The target is a Toprim domain-containing protein from a Candidatus Woesearchaeota archaeon.

Target sequence: MEQLNQLKNLKNDEIIVVEGKNDMRALRKLGIDSSIFLLNNRYKSLVERSESLAKSSRVILLLDTDQKGQELTKQMQNHLKDQGVHVNTKLGKTLLRTAGCRTVESLASVLNKTG

Starting nanobody, numbered sequentially along the chain: QVQLQESGGGLVQAGGSLRLSCAASERTFRRHAIGWFRQAPGREREFLAQIGRSGGVTYYAESVKDRTTISRDNAKNTVYLEMNNLNADDTGIYFCAASEIIGTSDPKDFAYWGQGTQVTVSS

Structure prediction before any mutation:
Amino acid sequence: MEQLNQLKNLKNDEIIVVEGKNDMRALRKLGIDSSIFLLNNRYKSLVERSESLAKSSRVILLLDTDQKGQELTKQMQNHLKDQGVHVNTKLGKTLLRTAGCRTVESLASVLNKTG
Amino acid sequence: QVQLQESGGGLVQAGGSLRLSCAASERTFRRHAIGWFRQAPGREREFLAQIGRSGGVTYYAESVKDRTTISRDNAKNTVYLEMNNLNADDTGIYFCAASEIIGTSDPKDFAYWGQGTQVTVSS
Repeated sequence: MEQLNQLKNLKNDEIIVVEGKNDMRALRKLGIDSSIFLLNNRYKSLVERSESLAKSSRVILLLDTDQKGQELTKQMQNHLKDQGVHVNTKLGKTLLRTAGCRTVESLASVLNKTG
Repeated sequence: QVQLQESGGGLVQAGGSLRLSCAASERTFRRHAIGWFRQAPGREREFLAQIGRSGGVTYYAESVKDRTTISRDNAKNTVYLEMNNLNADDTGIYFCAASEIIGTSDPKDFAYWGQGTQVTVSS
């Protein structure tokens, strides 16, 4: 799967952004050892989370594609673009669509069954 | 085997600055985000700052972000914590720690911890 291989072969200065720990665990089960930033934080707003990423060269947003996930993706993309950060949303959306699921945490169970 | 080792602690005058070093094994440094915590006597460990594996992502506790800088030197497998304008409340044991997660302040998310280095701020 092309998208999965791209996530496995990210450069050291590229970072995957997911919502929570369950999403990260799914990616680790798929053999993705790339840097992962968790978006959920009980002390920080989405704007403040985007500030943590402001000096990143490239961010891959990998969030759910249901209604809530789409809103979160749009908000984060706007905040990161305002910070001058290069943002990729296509890789994550294509991966979930091709896998036939709408949540990141489901990726491991879905793709390992077809593997 | 020692995964992380802090250095640079000691006695510092109030109003002064500190610069702590965290030397990591090559494997730990390559695979983890490094963070700093501190612990005052009788208190829980307090998150200070974290830096990602490449240094492009930094995450700071709000209480210290205006006077604190975290950085990394990939050639030396070392992460640095610099803090300015110290006061007595900054006295404590400073720990570096390693996590596979970036953007976390929860000590439970850090798999490896150094032994700590004492910082004492005198008035």

All structures and binding outcomes here are computed predictions, and none has been measured.

The first variant puts E100T/I101V into CDR3 of the starting nanobody, which is the template until a better design replaces it. E100 holds target R28 through a salt bridge and a backbone hydrogen bond, and I101 rests on target M24 and L38. With these substitutions, binding is predicted to weaken greatly. The model finds no reliable pose. Losing the charge opposite R28 is a plausible cause, though the two substitutions are not separated here.

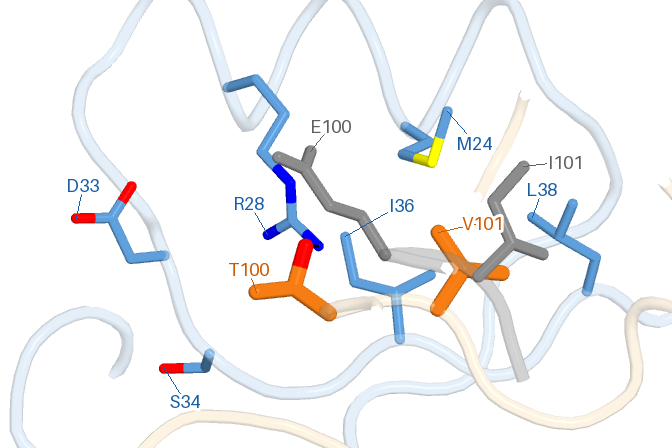
E100T/I101V near target M24, R28 and L38, with old side chains in gray, new ones in orange and target residues in blue. Dashes in these pictures mark polar contacts in a single prediction; the description keeps to bonds found in a majority of the models.

R53F/S54D changes CDR2, where R53 hydrogen bonds to target S35 and the D33 backbone, and S54 lies against target N12 and D13, bonding to the N12 backbone. Computationally, this variant binds unfavorably compared with the template. Its placement is uncertain, but an aspartate beside target D13 may be repelled, and phenylalanine cannot supply arginine's hydrogen bonds.

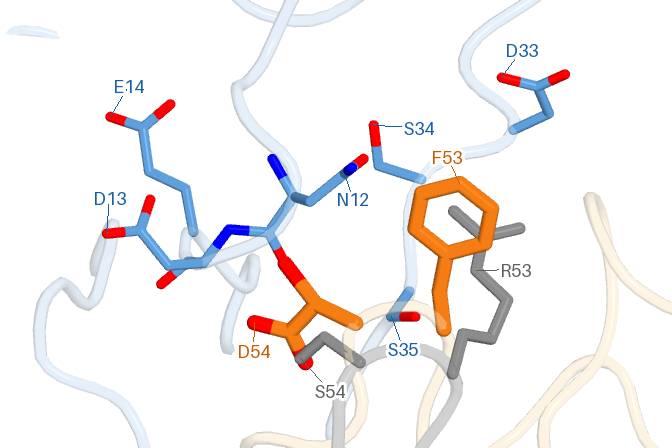
R53F/S54D beside target N12, D13, D33 and S35.

R31A/G103N replaces a CDR1 arginine that pairs with target D33 and a CDR3 glycine whose backbone bonds to target R49. The variant is predicted to associate far less readily than the template. No dependable complex emerges. The missing salt bridge, crowding at the glycine site, or both could be responsible.

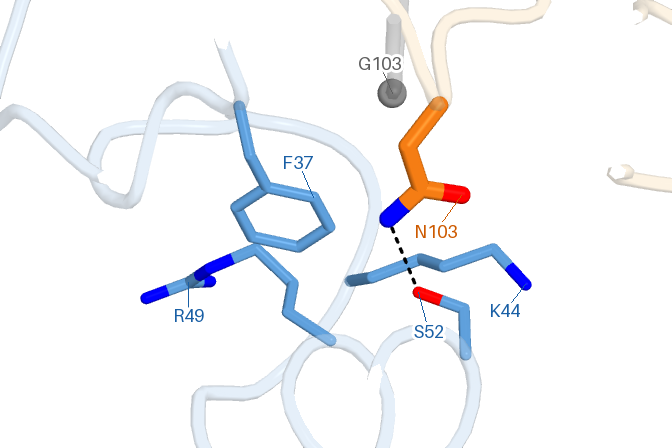
G103N with target F37, K44, R49 and S52.

S105A removes a hydroxyl from a CDR3 residue that only grazes target Y43. Predicted affinity is much lower than the template's. There is no trustworthy pose, and so faint a contact does not explain the loss. The hydroxyl may help shape the loop itself.

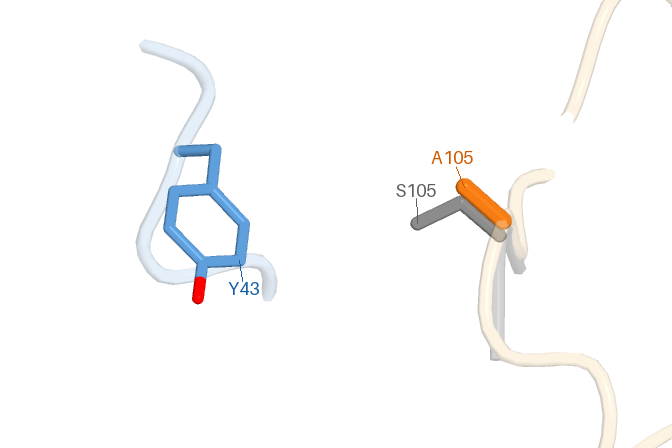
S105A next to target Y43.

S54T/I102K alters the serine beside target N12 and D13 along with I102, which lies on target F37 and pairs its backbone with those of target I36 and L38. The prediction is sharply reduced binding relative to the template. The binder cannot be placed with confidence. Lysine probably suits this hydrophobic strand poorly, although the threonine may contribute too.

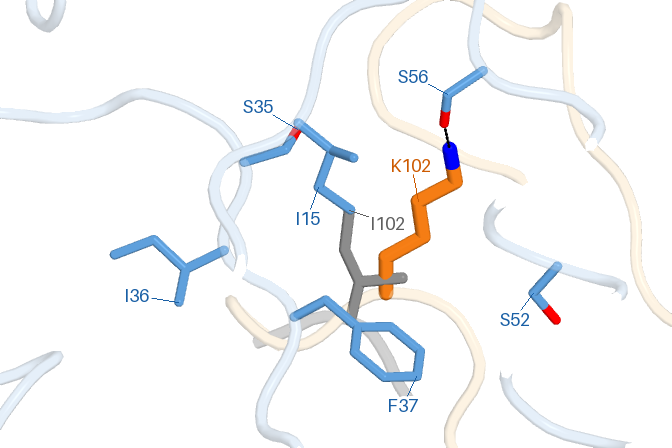
I102K among target I15, I36 and F37.

G103S/S105T enlarges two CDR3 residues, the glycine bonded to target R49 and the serine brushing target Y43. If both substitutions enter the template, binding is expected to weaken. The pose is unresolved, so it is only a guess that this stretch of loop has little room for extra atoms.

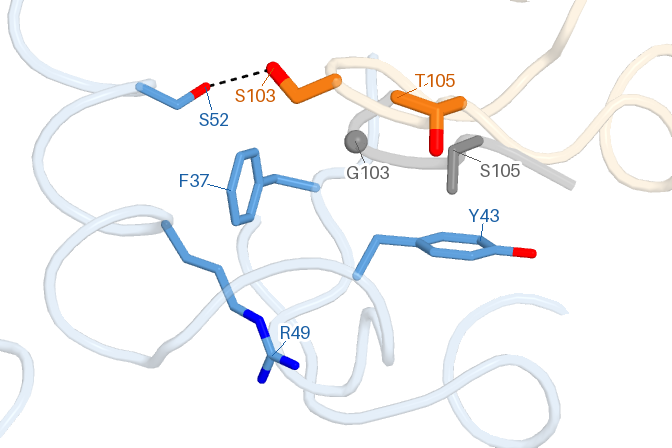
G103S/S105T with target F37, Y43, R49 and S52.

G56K adds a long, positive side chain in CDR2, where the glycine shares a backbone hydrogen bond with target S56. In the calculation, the variant binds comparably to the template, which is kept. K56 forms a salt bridge with target D13 in place of the backbone bond. Binder R53 moves from target S35 to N12, and binder Y59 gains packing on target F37 and S52 while binder V57 leaves F37. The gains and losses appear to cancel.

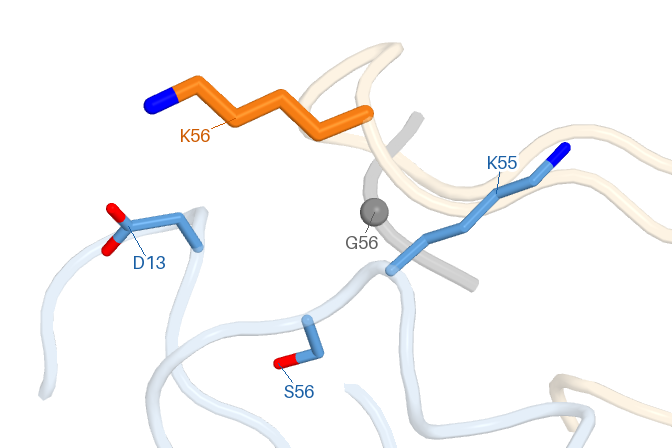
G56K near target D13, K55 and S56.

I101V, this time alone, shortens the CDR3 side chain resting on target M24 and L38. The variant is predicted to associate more readily than the template and takes its place. V101 keeps those contacts and adds target I36. Binder D109 now packs against target K21, while binder G56 loses its backbone bond to target S56. The smaller side chain may let CDR3 settle closer to the strand.

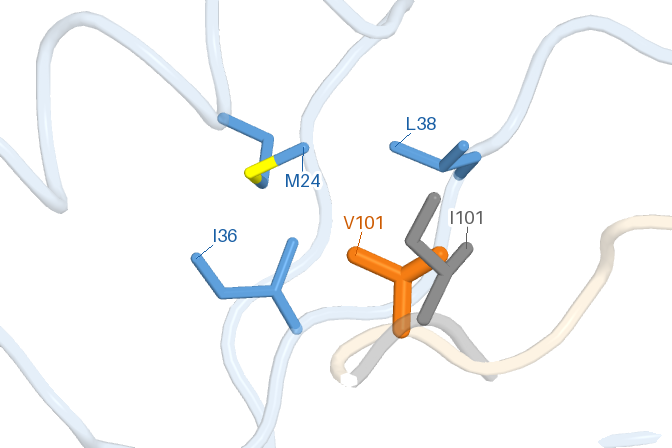
I101V against target M24, I36 and L38.

T58Q/V101R changes that valine, now on target M24, I36 and L38, and CDR2 T58, whose backbone bonds to target S52. Computed affinity falls far below the template's. No credible pose results. A large, charged arginine in a compact hydrophobic site is the likelier problem, but T58Q is not tested alone.

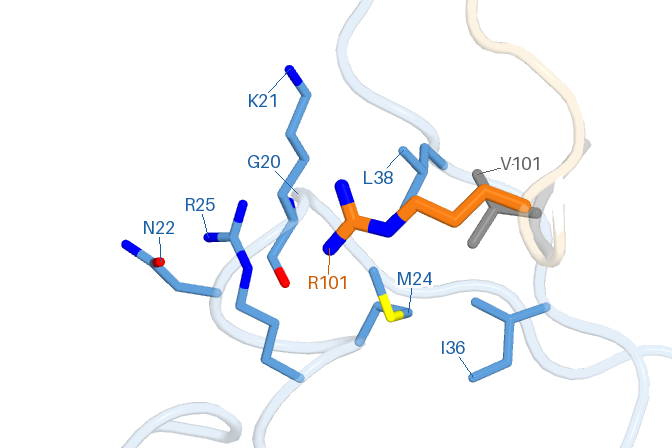
V101R laid onto the earlier design's pose, near target K21, M24, I36 and L38.

G56A/I102F adds bulk at G56, which now just skims target S52, K55 and S56, and at I102, which runs along target I36, F37 and L38. The predicted call is a large loss of binding against the template. The complex is too uncertain to read. An aromatic ring at 102 might disrupt the backbone pairing, though the alanine cannot be ruled out.

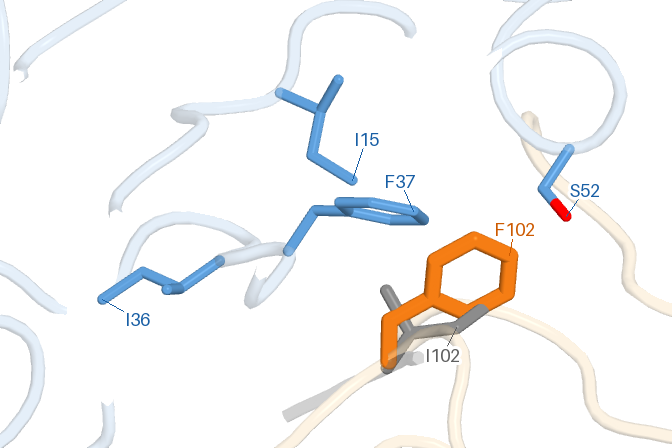
I102F among target I15, I36, F37 and S52.

Y59F/E100D removes the hydroxyl from CDR2 Y59, which bonds to target N41 and leans on K44, and shortens the acid paired with target R28. With this pair in the template, binding is predicted to weaken. F59 only brushes target S52 and L53, and D100 touches target M24 instead of R28. Binder Y60 and E62 lose their links to target K44, and binder R53 its bond to target S35. Such scattered changes suggest that the whole binder shifts.

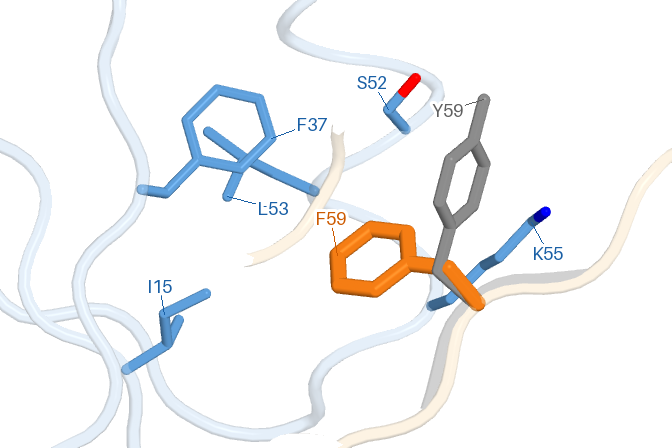
Y59F near target F37, S52 and L53, with the old binder laid onto the new pose.

R30S/E100D combines the same shortening opposite target R28 with a change at CDR1 R30, which has no persistent target contact. Computationally, this variant binds favorably compared with the template, and both substitutions are carried forward. D100 retains the salt bridge and backbone bond to R28. Binder R53 loses its bond to target S35 and approaches the like-charged R28, so the contacts do not explain the gain. Since aspartate is tolerated here, Y59F becomes the stronger suspect in the previous variant.

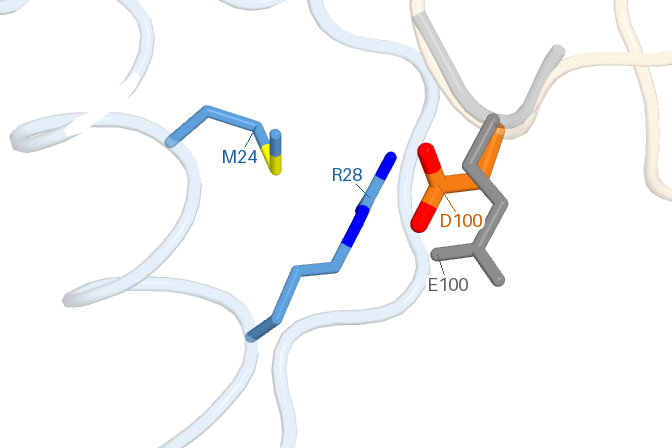
E100D beside target M24 and R28.

F29S/G56R replaces CDR1 F29, which makes no lasting contact, and the glycine skimming target S52, K55 and S56. The variant is modelled to associate more readily than the template and becomes the new one. R56 forms a salt bridge with target D13, lies along target K55 and bonds to its backbone. Binder R53 regains its bond to target S35 and packs against N12. Arginine's reach and hydrogen bonding offer a likely explanation, although F29S may share the credit.

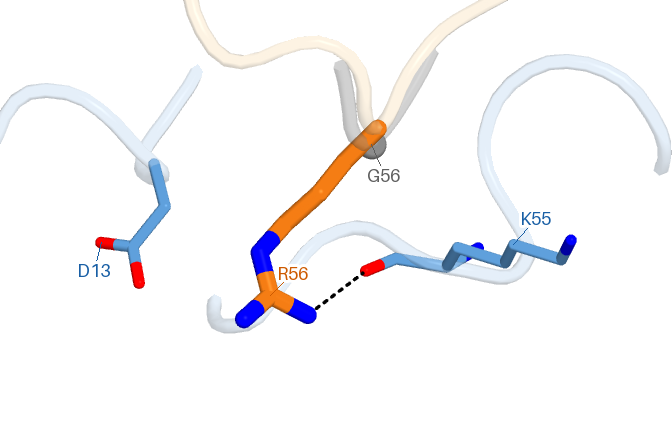
G56R with target D13 and K55.

S54H puts a ring where the binder's serine nestles against target N12 and D13. Predicted affinity is lower than the template's. H54 touches only N12, while binder R53 and R56 lose their packing on target N12 and K55, respectively. The larger residue seems to push its CDR2 neighbors away.

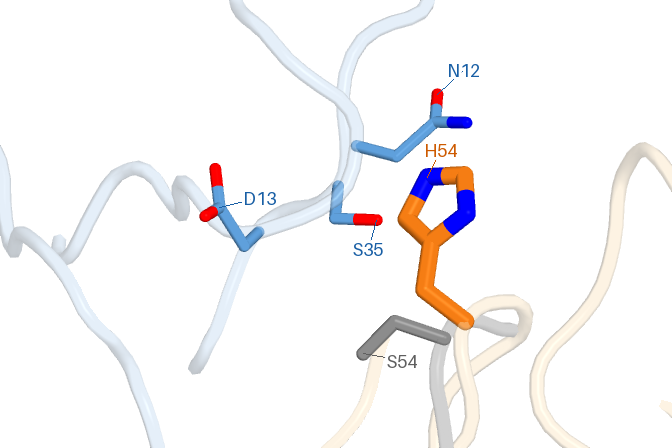
S54H near target N12, D13 and S35.

V101I restores the original isoleucine where valine contacts target M24, I36 and L38. The prediction is reduced binding relative to the template. I101 keeps M24 and L38 but loses I36. This mirrors the earlier I101V result and supports a better fit for the smaller side chain.

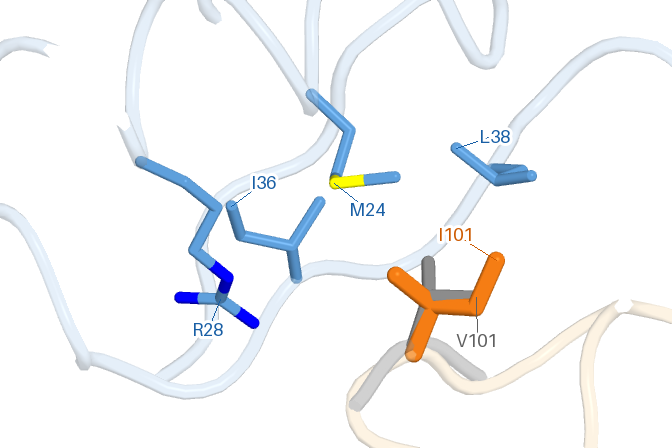
V101I with target M24, R28, I36 and L38.

R56E/G103Q reverses the charge that engages target D13 and K55 and adds a side chain to the glycine bonded to target R49. If these enter the template, binding is expected to weaken severely. No pose is convincing. Glutamate would probably repel D13, and glutamine may not fit at 103, in line with the other variants that replace this glycine.

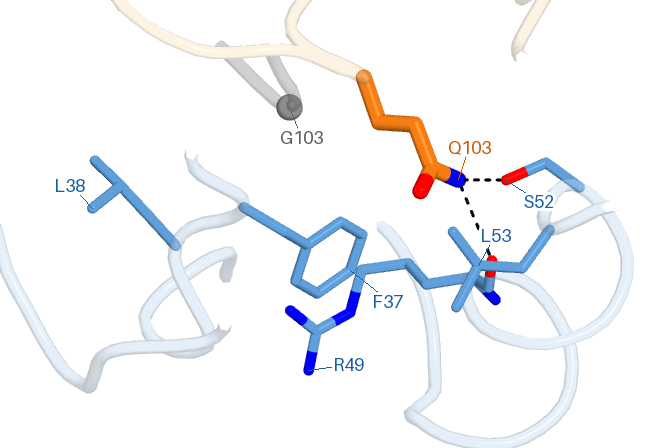
G103Q among target F37, L38, R49, S52 and L53.

S54Y/T104D changes the serine against target N12 and D13 and a CDR3 threonine at the edge of target L38. By computation, the variant binds much less favorably than the template. D104 gains a salt bridge with target K21 and packs against L38, and binder Y59 picks up target R49. However, Y54 touches only N12, and binder R53 and R56 lose the same packing as with S54H. Bulk at 54 may outweigh the new contacts, or an acid beside L38 may carry its own cost.

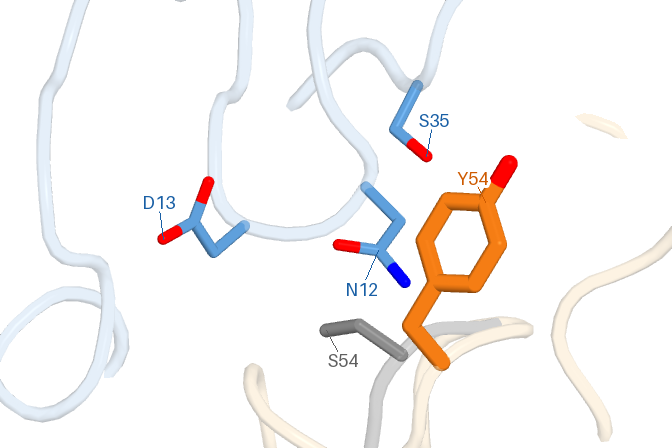
S54Y near target N12, D13 and S35.

Y59F/T104K alters the tyrosine that contacts target N41 and K44 and the threonine bordering target L38. The variant is predicted to associate far less readily than the template. Its position on the target is unclear. Phenylalanine cannot make the hydroxyl bond to N41, and a lysine at 104 could be repelled by target K21.

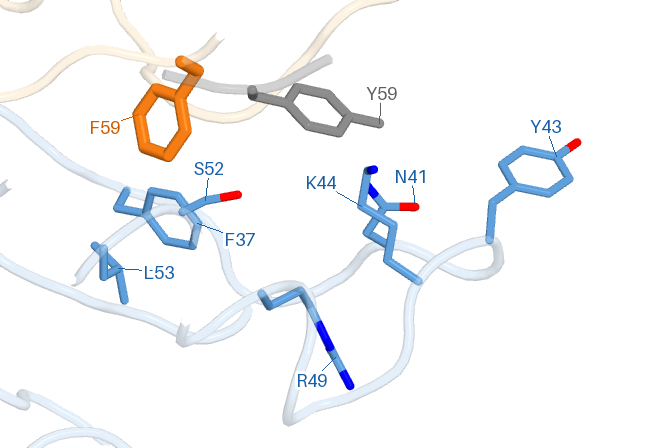
Y59F with target F37, N41, K44 and R49.

V57G strips the CDR2 side chain that sits on target F37 and L53. Computed affinity is far lower than the template's. The model settles on no clear arrangement. Glycine probably leaves this hydrophobic patch uncovered, and it may also loosen the loop.

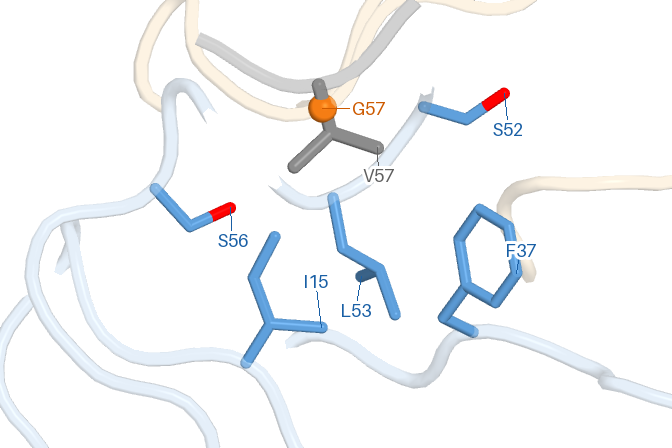
V57G near target I15, F37 and L53.

The best design overall is the template carrying F29S/R30S/G56R/E100D/I101V. It is predicted to bind far better than the starting nanobody, and its interface is modelled with confidence.

Final sequence: QVQLQESGGGLVQAGGSLRLSCAASERTSSRHAIGWFRQAPGREREFLAQIGRSGRVTYYAESVKDRTTISRDNAKNTVYLEMNNLNADDTGIYFCAASDVIGTSDPKDFAYWGQGTQVTVSS

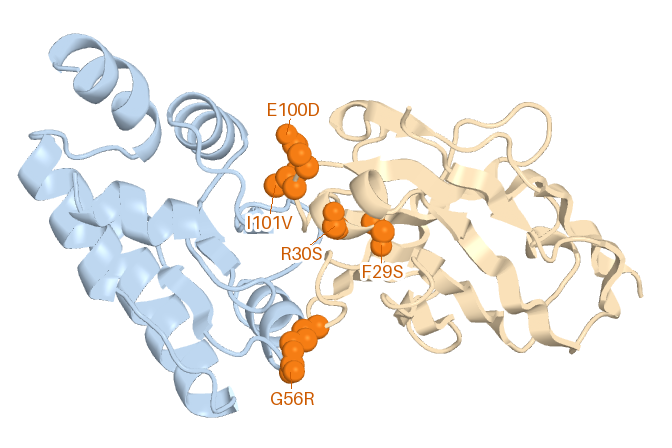
The whole final complex, with the target in pale blue, the binder in pale orange and side chains that differ from the start as orange spheres.

The predictions favor a binder that covers the target's I36 to L38 strand and nearby helices with modest aliphatic side chains. Binder V57 sits on target F37 and L53, binder I102 pairs with the strand backbone, and valine outperforms isoleucine at 101. Single substitutions support the preferences at 57 and 101, whereas the case for I102 rests on paired ones.

Around this core, the favored design matches the target's charges, with arginine at 56 for target D13, an acid at 100 for target R28, binder D106 and D109 for target K21, and binder E62 for target K44. Lysine at 56 also reaches D13 but brings no predicted gain, so a salt bridge alone may not suffice. Binder R53 and Y59 supply hydrogen bonds to the target's loops, and the small residues S54, G103 and S105 are best retained. The serines at binder 29 and 30 accompany predicted gains without any steady contact.

The predictions argue against bulk at 54, removing the side chain at 57 and removing the hydroxyl at 105. With less certainty, because the substitutions come in pairs, they also disfavor charged or larger residues at 101 and 102, acids facing target D13, any side chain at 103, a charge at 104 and phenylalanine at 59.